Nanobody variants against a bacterial GIY-YIG domain-containing protein

Target, a bacterial GIY-YIG domain-containing protein: MLGPFLLKYHHMFVNSSSTGAFILSRNGRSADYVGASADDLVGTLGRFARQSDYRYFWFVEARSDREAAEIEQTWLHRYRPSDNPSRSSALHGSGWRCTIEGCPTCALATSVR

Starting binder, a 124-residue nanobody (VHH): EVQLVESGGGVVQPGGSLRLSCAASGFTISSYAMYWYRQAAGIERELIAAIKRDGSISYVDSVKGRFTISRDNSENTMYLQMNSLRAEDTGLYYCARLNPSGGIGGRPEELFSWGQGTLVTVSS

The predicted pose of the binder on its target:
């Protein structure tokens, strides 16, 4: 992943018409929000820059909407950001499985069910 | 060893022009996103121009239309052509290479490899 960058400069780092996954942060040190965008990563980051108190971001460009969503799910499992909504996933039924060694999110899920 | 050496700074009158150079060694300049920053006295470094790996170019609004970033891959060198210079353009100009980041919790100062800077003074 690339970052951290100042969110106000997102257009300087992210290509137009990019697909990818991103992490937002208030302090540039912790993952506060994780998301993905198809074909409009620059525009998505611009909306957060105007309409939120996040100051920093990391990103990765993806080759497809599916790859972006898979990276997003991996980062949700790994970083467990506080600001994301409940754990329902757009990838349910997609065949995606977590491959993070020792994943705390997966360990918690198996211990409940 | 990664090195970036800026040159071409100097003293110029308002409305004048300068061309800055950033000679890169230890890496292939076309393989990385490259940036120009500047720093006026008492102010944090300010991003001004970018040329990305795919060749796409971006500027901040304050320099758009006056400054032109380019690179010459055969000389492993990036350039900044600065036209219509103003007093507020005075500062130390740095070129920077974007480093691969290790992830969350990385130090912001390790995000770029920096040159030493070249001084641009715009005064009458």
């Amino acid at each position: 992943m690339l970052g951290p960058f100042l969110l106000k400069y997102h257009h300087m780092f992210v290509n137009s018409s990019s697909t990818g996954a991103f992490i937002l942060s208030r302090n540039g040190r912790s993952a506060d929000y994780v998301g993905a965008s198809a074909d409009d990563l620059v525009g998505t980051l611009g909306r957060f820059a105007r309409q939120s108190d996040y100051r920093y971001f990391w990103f990765v460009e993806a080759r497809s909407d599916r790859e972006a969503a898979e990276i997003e799910q991996t980062w949700l499992h790994r970083y467990r950001p506080s600001d994301n909504p409940s754990r329902s996933s757009a990838l349910h039924g997609s065949g995606w499985r977590c491959t993070i060694e020792g994943c705390p999110t997966c360990a918690l899920a198996t211990s409940v069910r | 060893e990664v090195q970036l050496v800026e040159s071409g700074g100097g003293v110029v009158q308002p409305g004048g022009s300068l061309r800055l150079s950033c000679a890169a060694s230890g890496f292939t300049i076309s393989s990385y996103a490259m940036y120009w920053y500047r720093q006026a006295a008492g102010i944090e470094r300010e991003l001004i121009a970018a040329i990305k790996r795919d060749g796409s170019i971006s500027y901040v609004d304050s320099v758009k239309g006056r400054f032109t970033i380019s690179r010459d891959n055969s000389e492993n060198t990036m350039y900044l052509q600065m036209n219509s210079l103003r007093a507020e353009d005075t500062g130390l100009y740095y070129c920077a290479r974007l480093n691969p980041s290790g992830g969350i919790g990385g130090r912001p100062e390790e995000l770029f490899s920096w040159g030493q800077g070249t001084l641009v003074t715009v005064s009458s």

The site was largely hydrophobic. In one patch, target Tyr9, Met12 and Phe13 met binder Tyr35 of CDR1, Lys52 and Ser58 of CDR2, Phe112 of CDR3, and framework Leu47 and Val60. Beside it, binder Asp54 and Ser56 hydrogen-bonded to target Asn15. CDR3 also covered target Gly3 and Phe5, and placed Ile104 among target Met1, Ile23, Ser30, Trp58 and Tyr79.

Residues are numbered sequentially along each chain, without an antibody numbering scheme. Each round was compared with the parent sequence, meaning the best design up to that point. All structures and binding outcomes here were predictions, with no experimental measurements behind them.

1. Predicted binding after Y59K was about the same. Binder Tyr59 in CDR2 had only grazed target His11 and Met12, and the lysine stayed at the fringe of Met12. Elsewhere, binder Lys52 gained a hydrogen bond to the backbone of target Val14, while binder Val60 lost its contact with target Met12. The change was not kept.

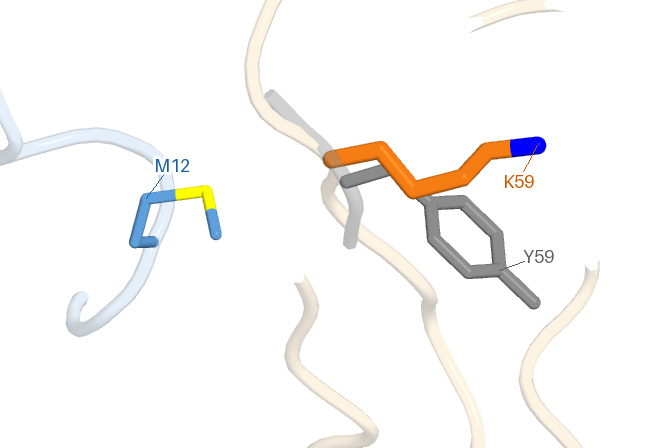
Y59K near target Met12, with the old side chain in gray, the new one in orange and the target in blue. In every panel, a dashed line is a polar contact in that particular model; some don't hold up in repeat predictions, and the text doesn't count them.

2. When Y35S was introduced, the modelled complex was far weaker. Binder Tyr35 had rested against target Phe13, and the serine variant could not be placed reliably on the target. Serine retains a hydroxyl but has no ring, so the loss of aromatic packing was the likely cause. Tyr35 stayed.

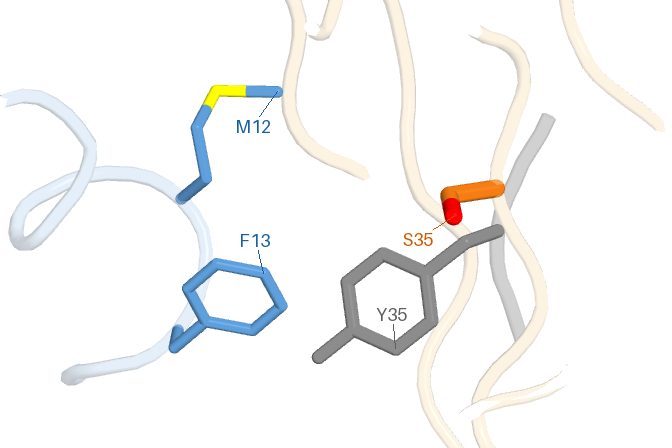
Y35S with target Met12 and Phe13.

3. S101P in the binder was expected to lower affinity. Ser101 in CDR3 had hydrogen-bonded to the backbone of target Gly3, and the variant had no dependable binding geometry. Proline restricts the backbone and removes its amide hydrogen, either of which may have disturbed the loop. The parent sequence was retained.

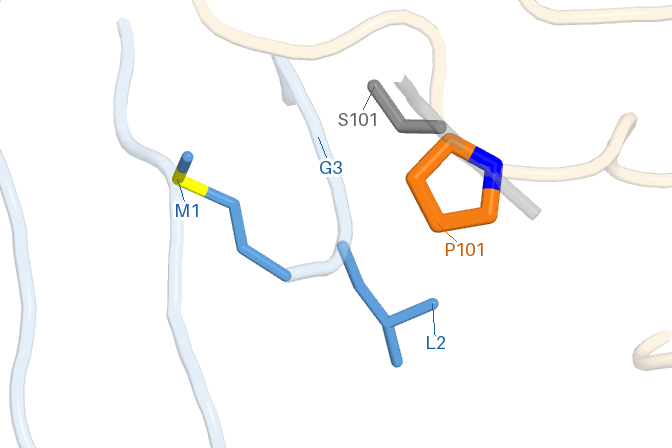
S101P with target Met1, Leu2 and Gly3.

4. The next round tried Y35A, which hurt predicted binding badly. No trustworthy pose emerged, but a methyl group could hardly replace the binder tyrosine's broad contact with target Phe13. Together with Y35S, this suggested that a small side chain was inadequate here, whether polar or nonpolar. The change was dropped.

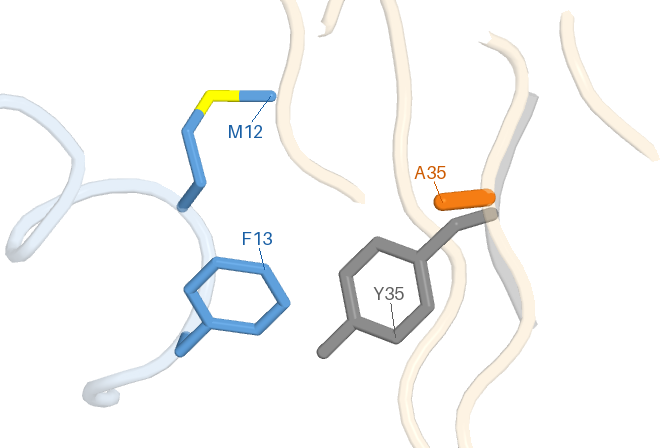
Y35A with target Met12 and Phe13.

5. Computed binding after I104H was weaker. Binder Ile104 had nestled among target Met1, Ile23, Ser30, Trp58 and Tyr79, whereas the variant's placement was uncertain. A polar imidazole is costly to take out of water, and this mostly nonpolar patch probably offered little in return. Ile104 was kept.

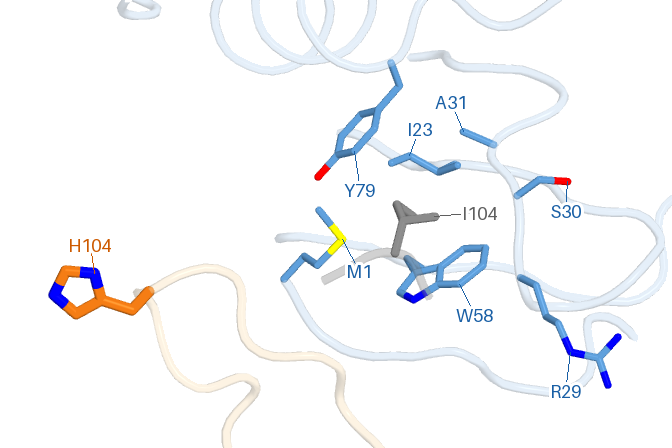
I104H, with the variant laid onto the earlier design's pose, among target Met1, Ile23, Arg29, Ser30, Ala31, Trp58 and Tyr79.

6. With E109D introduced, the predicted complex was essentially no different. Neither acid at this CDR3 position made lasting contact with the target, so shortening the side chain while keeping its charge presumably mattered little. The parent sequence stood.

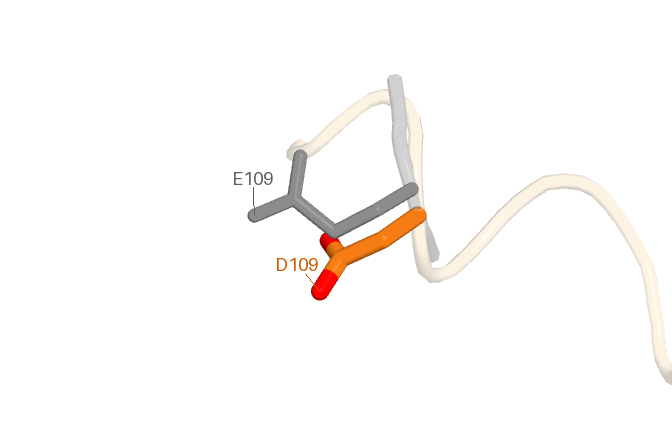
E109D, with no target residue close enough to be drawn.

7. S58F in the binder was expected to reduce affinity. The small Ser58 of CDR2 had sat against target Met12, and the phenylalanine variant gave no reliable pose. Aromatic rings often pair well with methionine, but there may have been too little room for one here. The change was set aside.

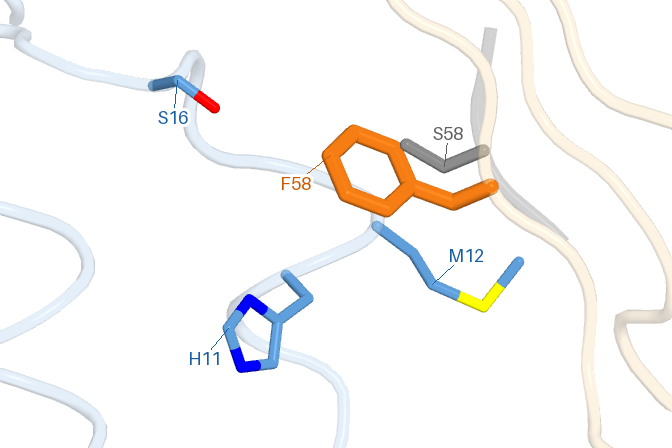
S58F with target His11, Met12 and Ser16.

8. This round concerned S58W, which greatly harmed modelled binding. The bulkiest side chain replaced the binder serine that had touched target Met12, and the arrangement of the complex became uncertain. A heavier penalty than with phenylalanine was consistent with crowding. Binder Ser58 remained.

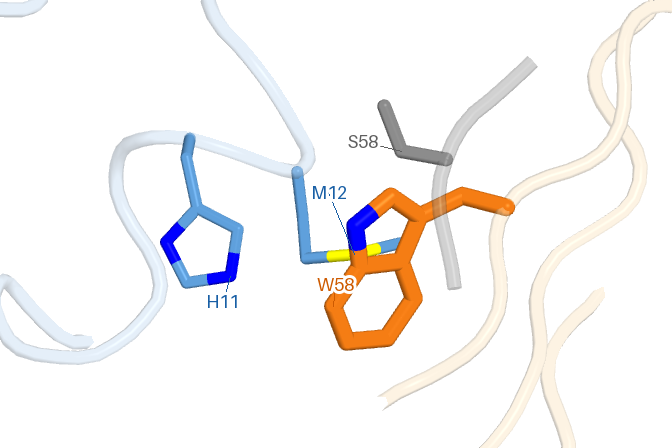
S58W with target His11 and Met12.

9. Binding after S58Y was predicted to be weaker. Again there was no dependable pose to show what became of the contact with target Met12. Tyrosine has a hydroxyl, as serine does, yet it fared like phenylalanine, pointing to bulk as the problem shared by all three aromatics. It was not adopted.

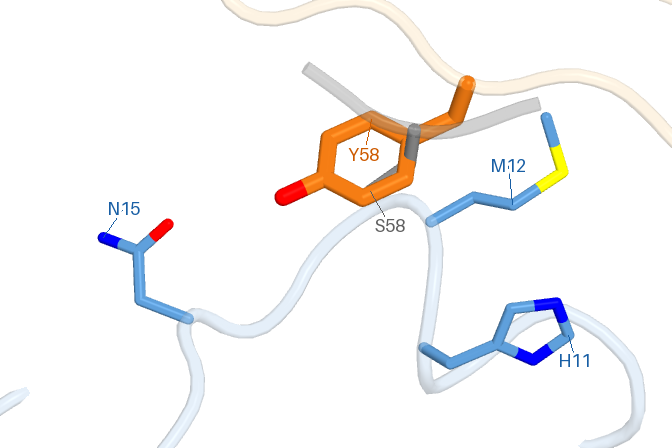
S58Y with target His11, Met12 and Asn15.

10. When K52M was introduced, the computed complex was tighter. Binder Lys52 had touched target Phe13 and hydrogen-bonded to the backbone of His11, while methionine lay along target Phe13, Val14 and Asn15. Binder Ile104 also gained contact with target Ala31. In exchange, binder Asp54 and Ser56 lost their hydrogen bonds to target Asn15, and binder Phe112 came away from target Phe13. An uncharged, flexible side chain probably suited this surface well enough to outweigh those losses. K52M entered the parent sequence.

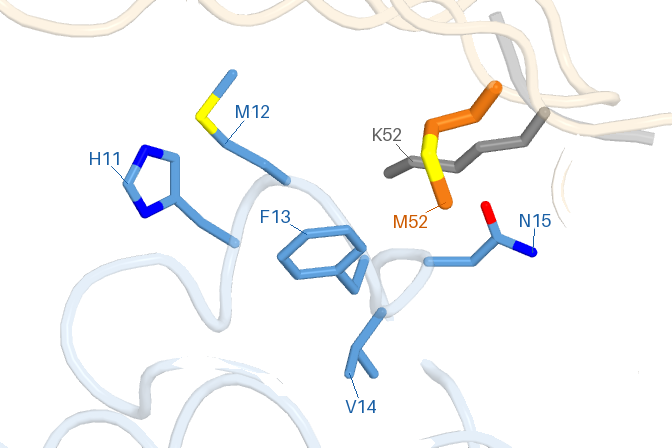
K52M with target His11, Met12, Phe13, Val14 and Asn15.

11. I104F in the binder was expected to leave affinity roughly intact. In the current parent sequence, Ile104 contacted target Ile23, Ala31, Trp58 and Tyr79. Phenylalanine kept these and added target Met1, Arg29 and Ser30, without evident benefit. Taken with I104H, this implied that nonpolar character mattered more than extra reach. Isoleucine stayed.

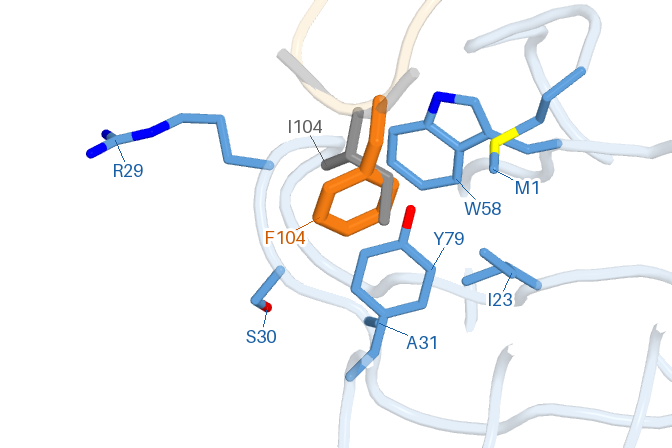
I104F among target Met1, Ile23, Arg29, Ser30, Ala31, Trp58 and Tyr79.

12. Next came G103V, which made little difference to predicted binding. Binder Gly103 in CDR3 had only brushed target Met1 and Trp58. With valine, the binder backbone there hydrogen-bonded to target Trp58, but neighboring Ile104 lost contact with target Ala31. The two effects may have cancelled, and the change was not carried forward.

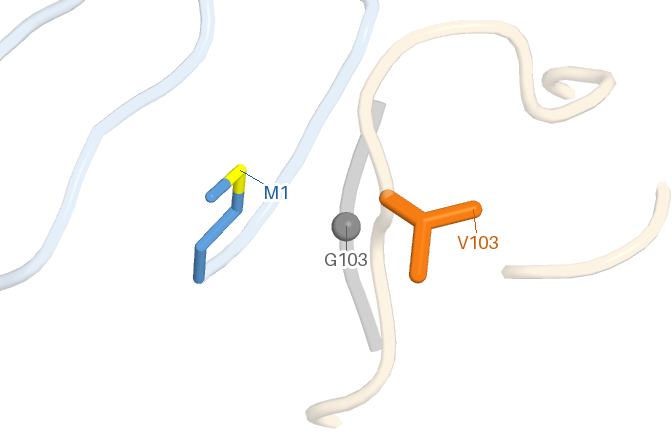
G103V with target Met1.

13. Modelled binding after S101G was stronger. In this parent sequence, binder Ser101 hydrogen-bonded to the backbone of target Met1. Glycine gave up that bond and only skimmed target Met1 and Leu2, but the backbone of binder Gly103 gained a hydrogen bond to target Trp58. Since proline had hurt and glycine helped, backbone freedom seemed more valuable here than the serine hydroxyl. S101G joined K52M in the parent sequence.

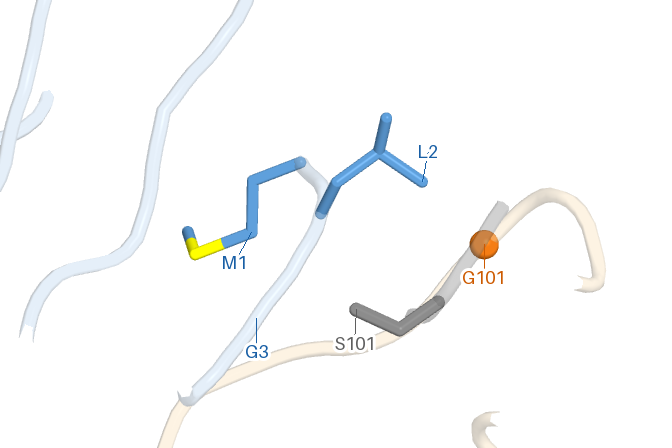
S101G with target Met1, Leu2 and Gly3.

14. Once G105L was introduced, the predicted complex was far weaker. Binder Gly105 in CDR3 had lightly touched target Arg29, whereas leucine pressed against target Trp58 and Tyr79. Binder Ile104 lost its contacts with target Ile23 and Trp58, and binder Gly103 lost its hydrogen bond to that tryptophan. The leucine appeared to compete with its neighbor for the same patch and distort the loop. Gly105 was retained.

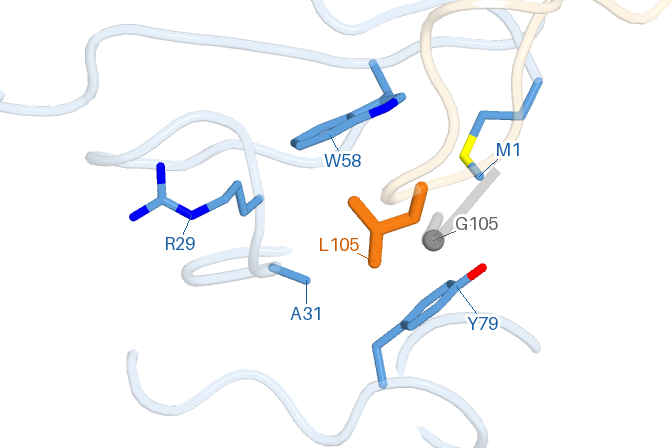
G105L, with the old binder laid onto the new pose, near target Met1, Arg29, Ala31, Trp58 and Tyr79.

15. D54E in the binder was expected to leave affinity about where it was. Asp54 in CDR2 by now made only marginal contact with target Asn15, and the longer glutamate did likewise. The same charge with more reach found no new partner, and the parent sequence stayed as it was.

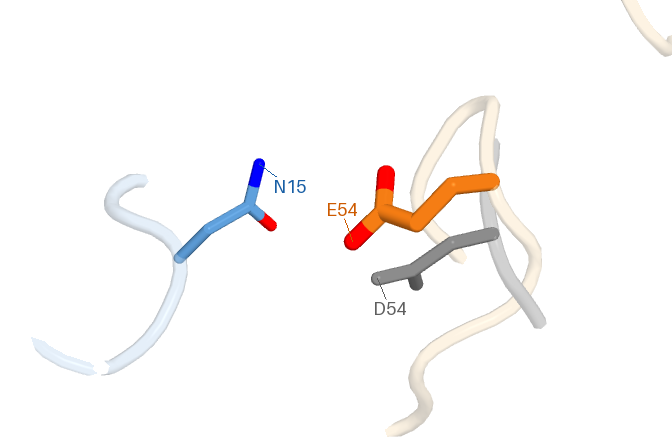
D54E with target Asn15.

16. This round turned to P108E, which helped computed binding. Binder Pro108 in CDR3 had made no consistent target contact, while glutamate lay against target Phe5. Its methylene groups can cover part of a ring while the carboxylate stays in water, which may explain the gain, although removing proline could also have relaxed the loop. The change was kept.

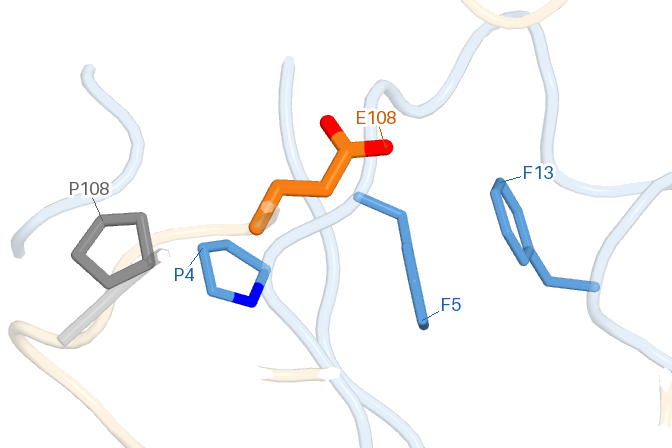
P108E with target Pro4, Phe5 and Phe13.

The best design overall was K52M+S101G+P108E: EVQLVESGGGVVQPGGSLRLSCAASGFTISSYAMYWYRQAAGIERELIAAIMRDGSISYVDSVKGRFTISRDNSENTMYLQMNSLRAEDTGLYYCARLNPGGGIGGREEELFSWGQGTLVTVSS

It was predicted to bind far better than the starting nanobody, with moderate confidence in the modelled interface.

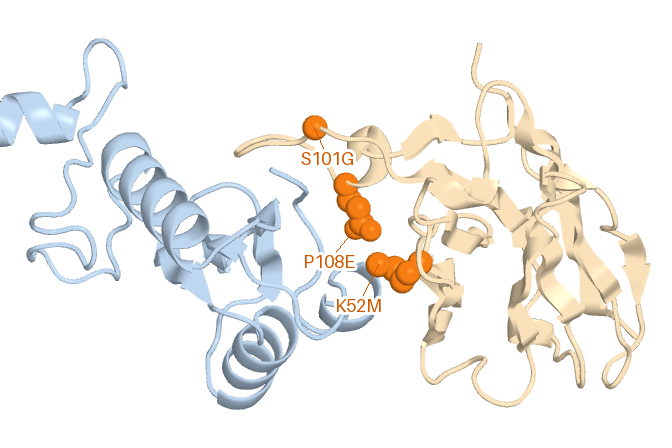
The whole final complex, with the target in pale blue, the binder in pale orange and the side chains of K52M+S101G+P108E as orange spheres.

Around target Tyr9, Met12 and Phe13, the predictions favored a close-fitting, largely nonpolar binder surface. Binder Tyr35 covered target Phe13 and, in the final model, hydrogen-bonded to the backbone of Met12. Methionine was preferred to lysine at binder position 52, also against target Phe13, and a small residue to an aromatic at binder position 58. Binder Leu47, Ala50 and Val60 completed this patch but were never varied.

In CDR3, the predictions favored a hydrophobic side chain at position 104, either isoleucine or phenylalanine, against target Ile23, Trp58 and Tyr79. They also favored glycine at binder positions 101 and 105, and glutamate over proline at 108, where it joined binder Leu98 and Leu111 on target Phe5. The changes tried at binder positions 54, 59, 103 and 109 mattered little. The binder features to avoid, by these predictions, were a small residue at 35, an aromatic at 58, proline at 101, histidine at 104 and a bulky residue such as leucine at 105.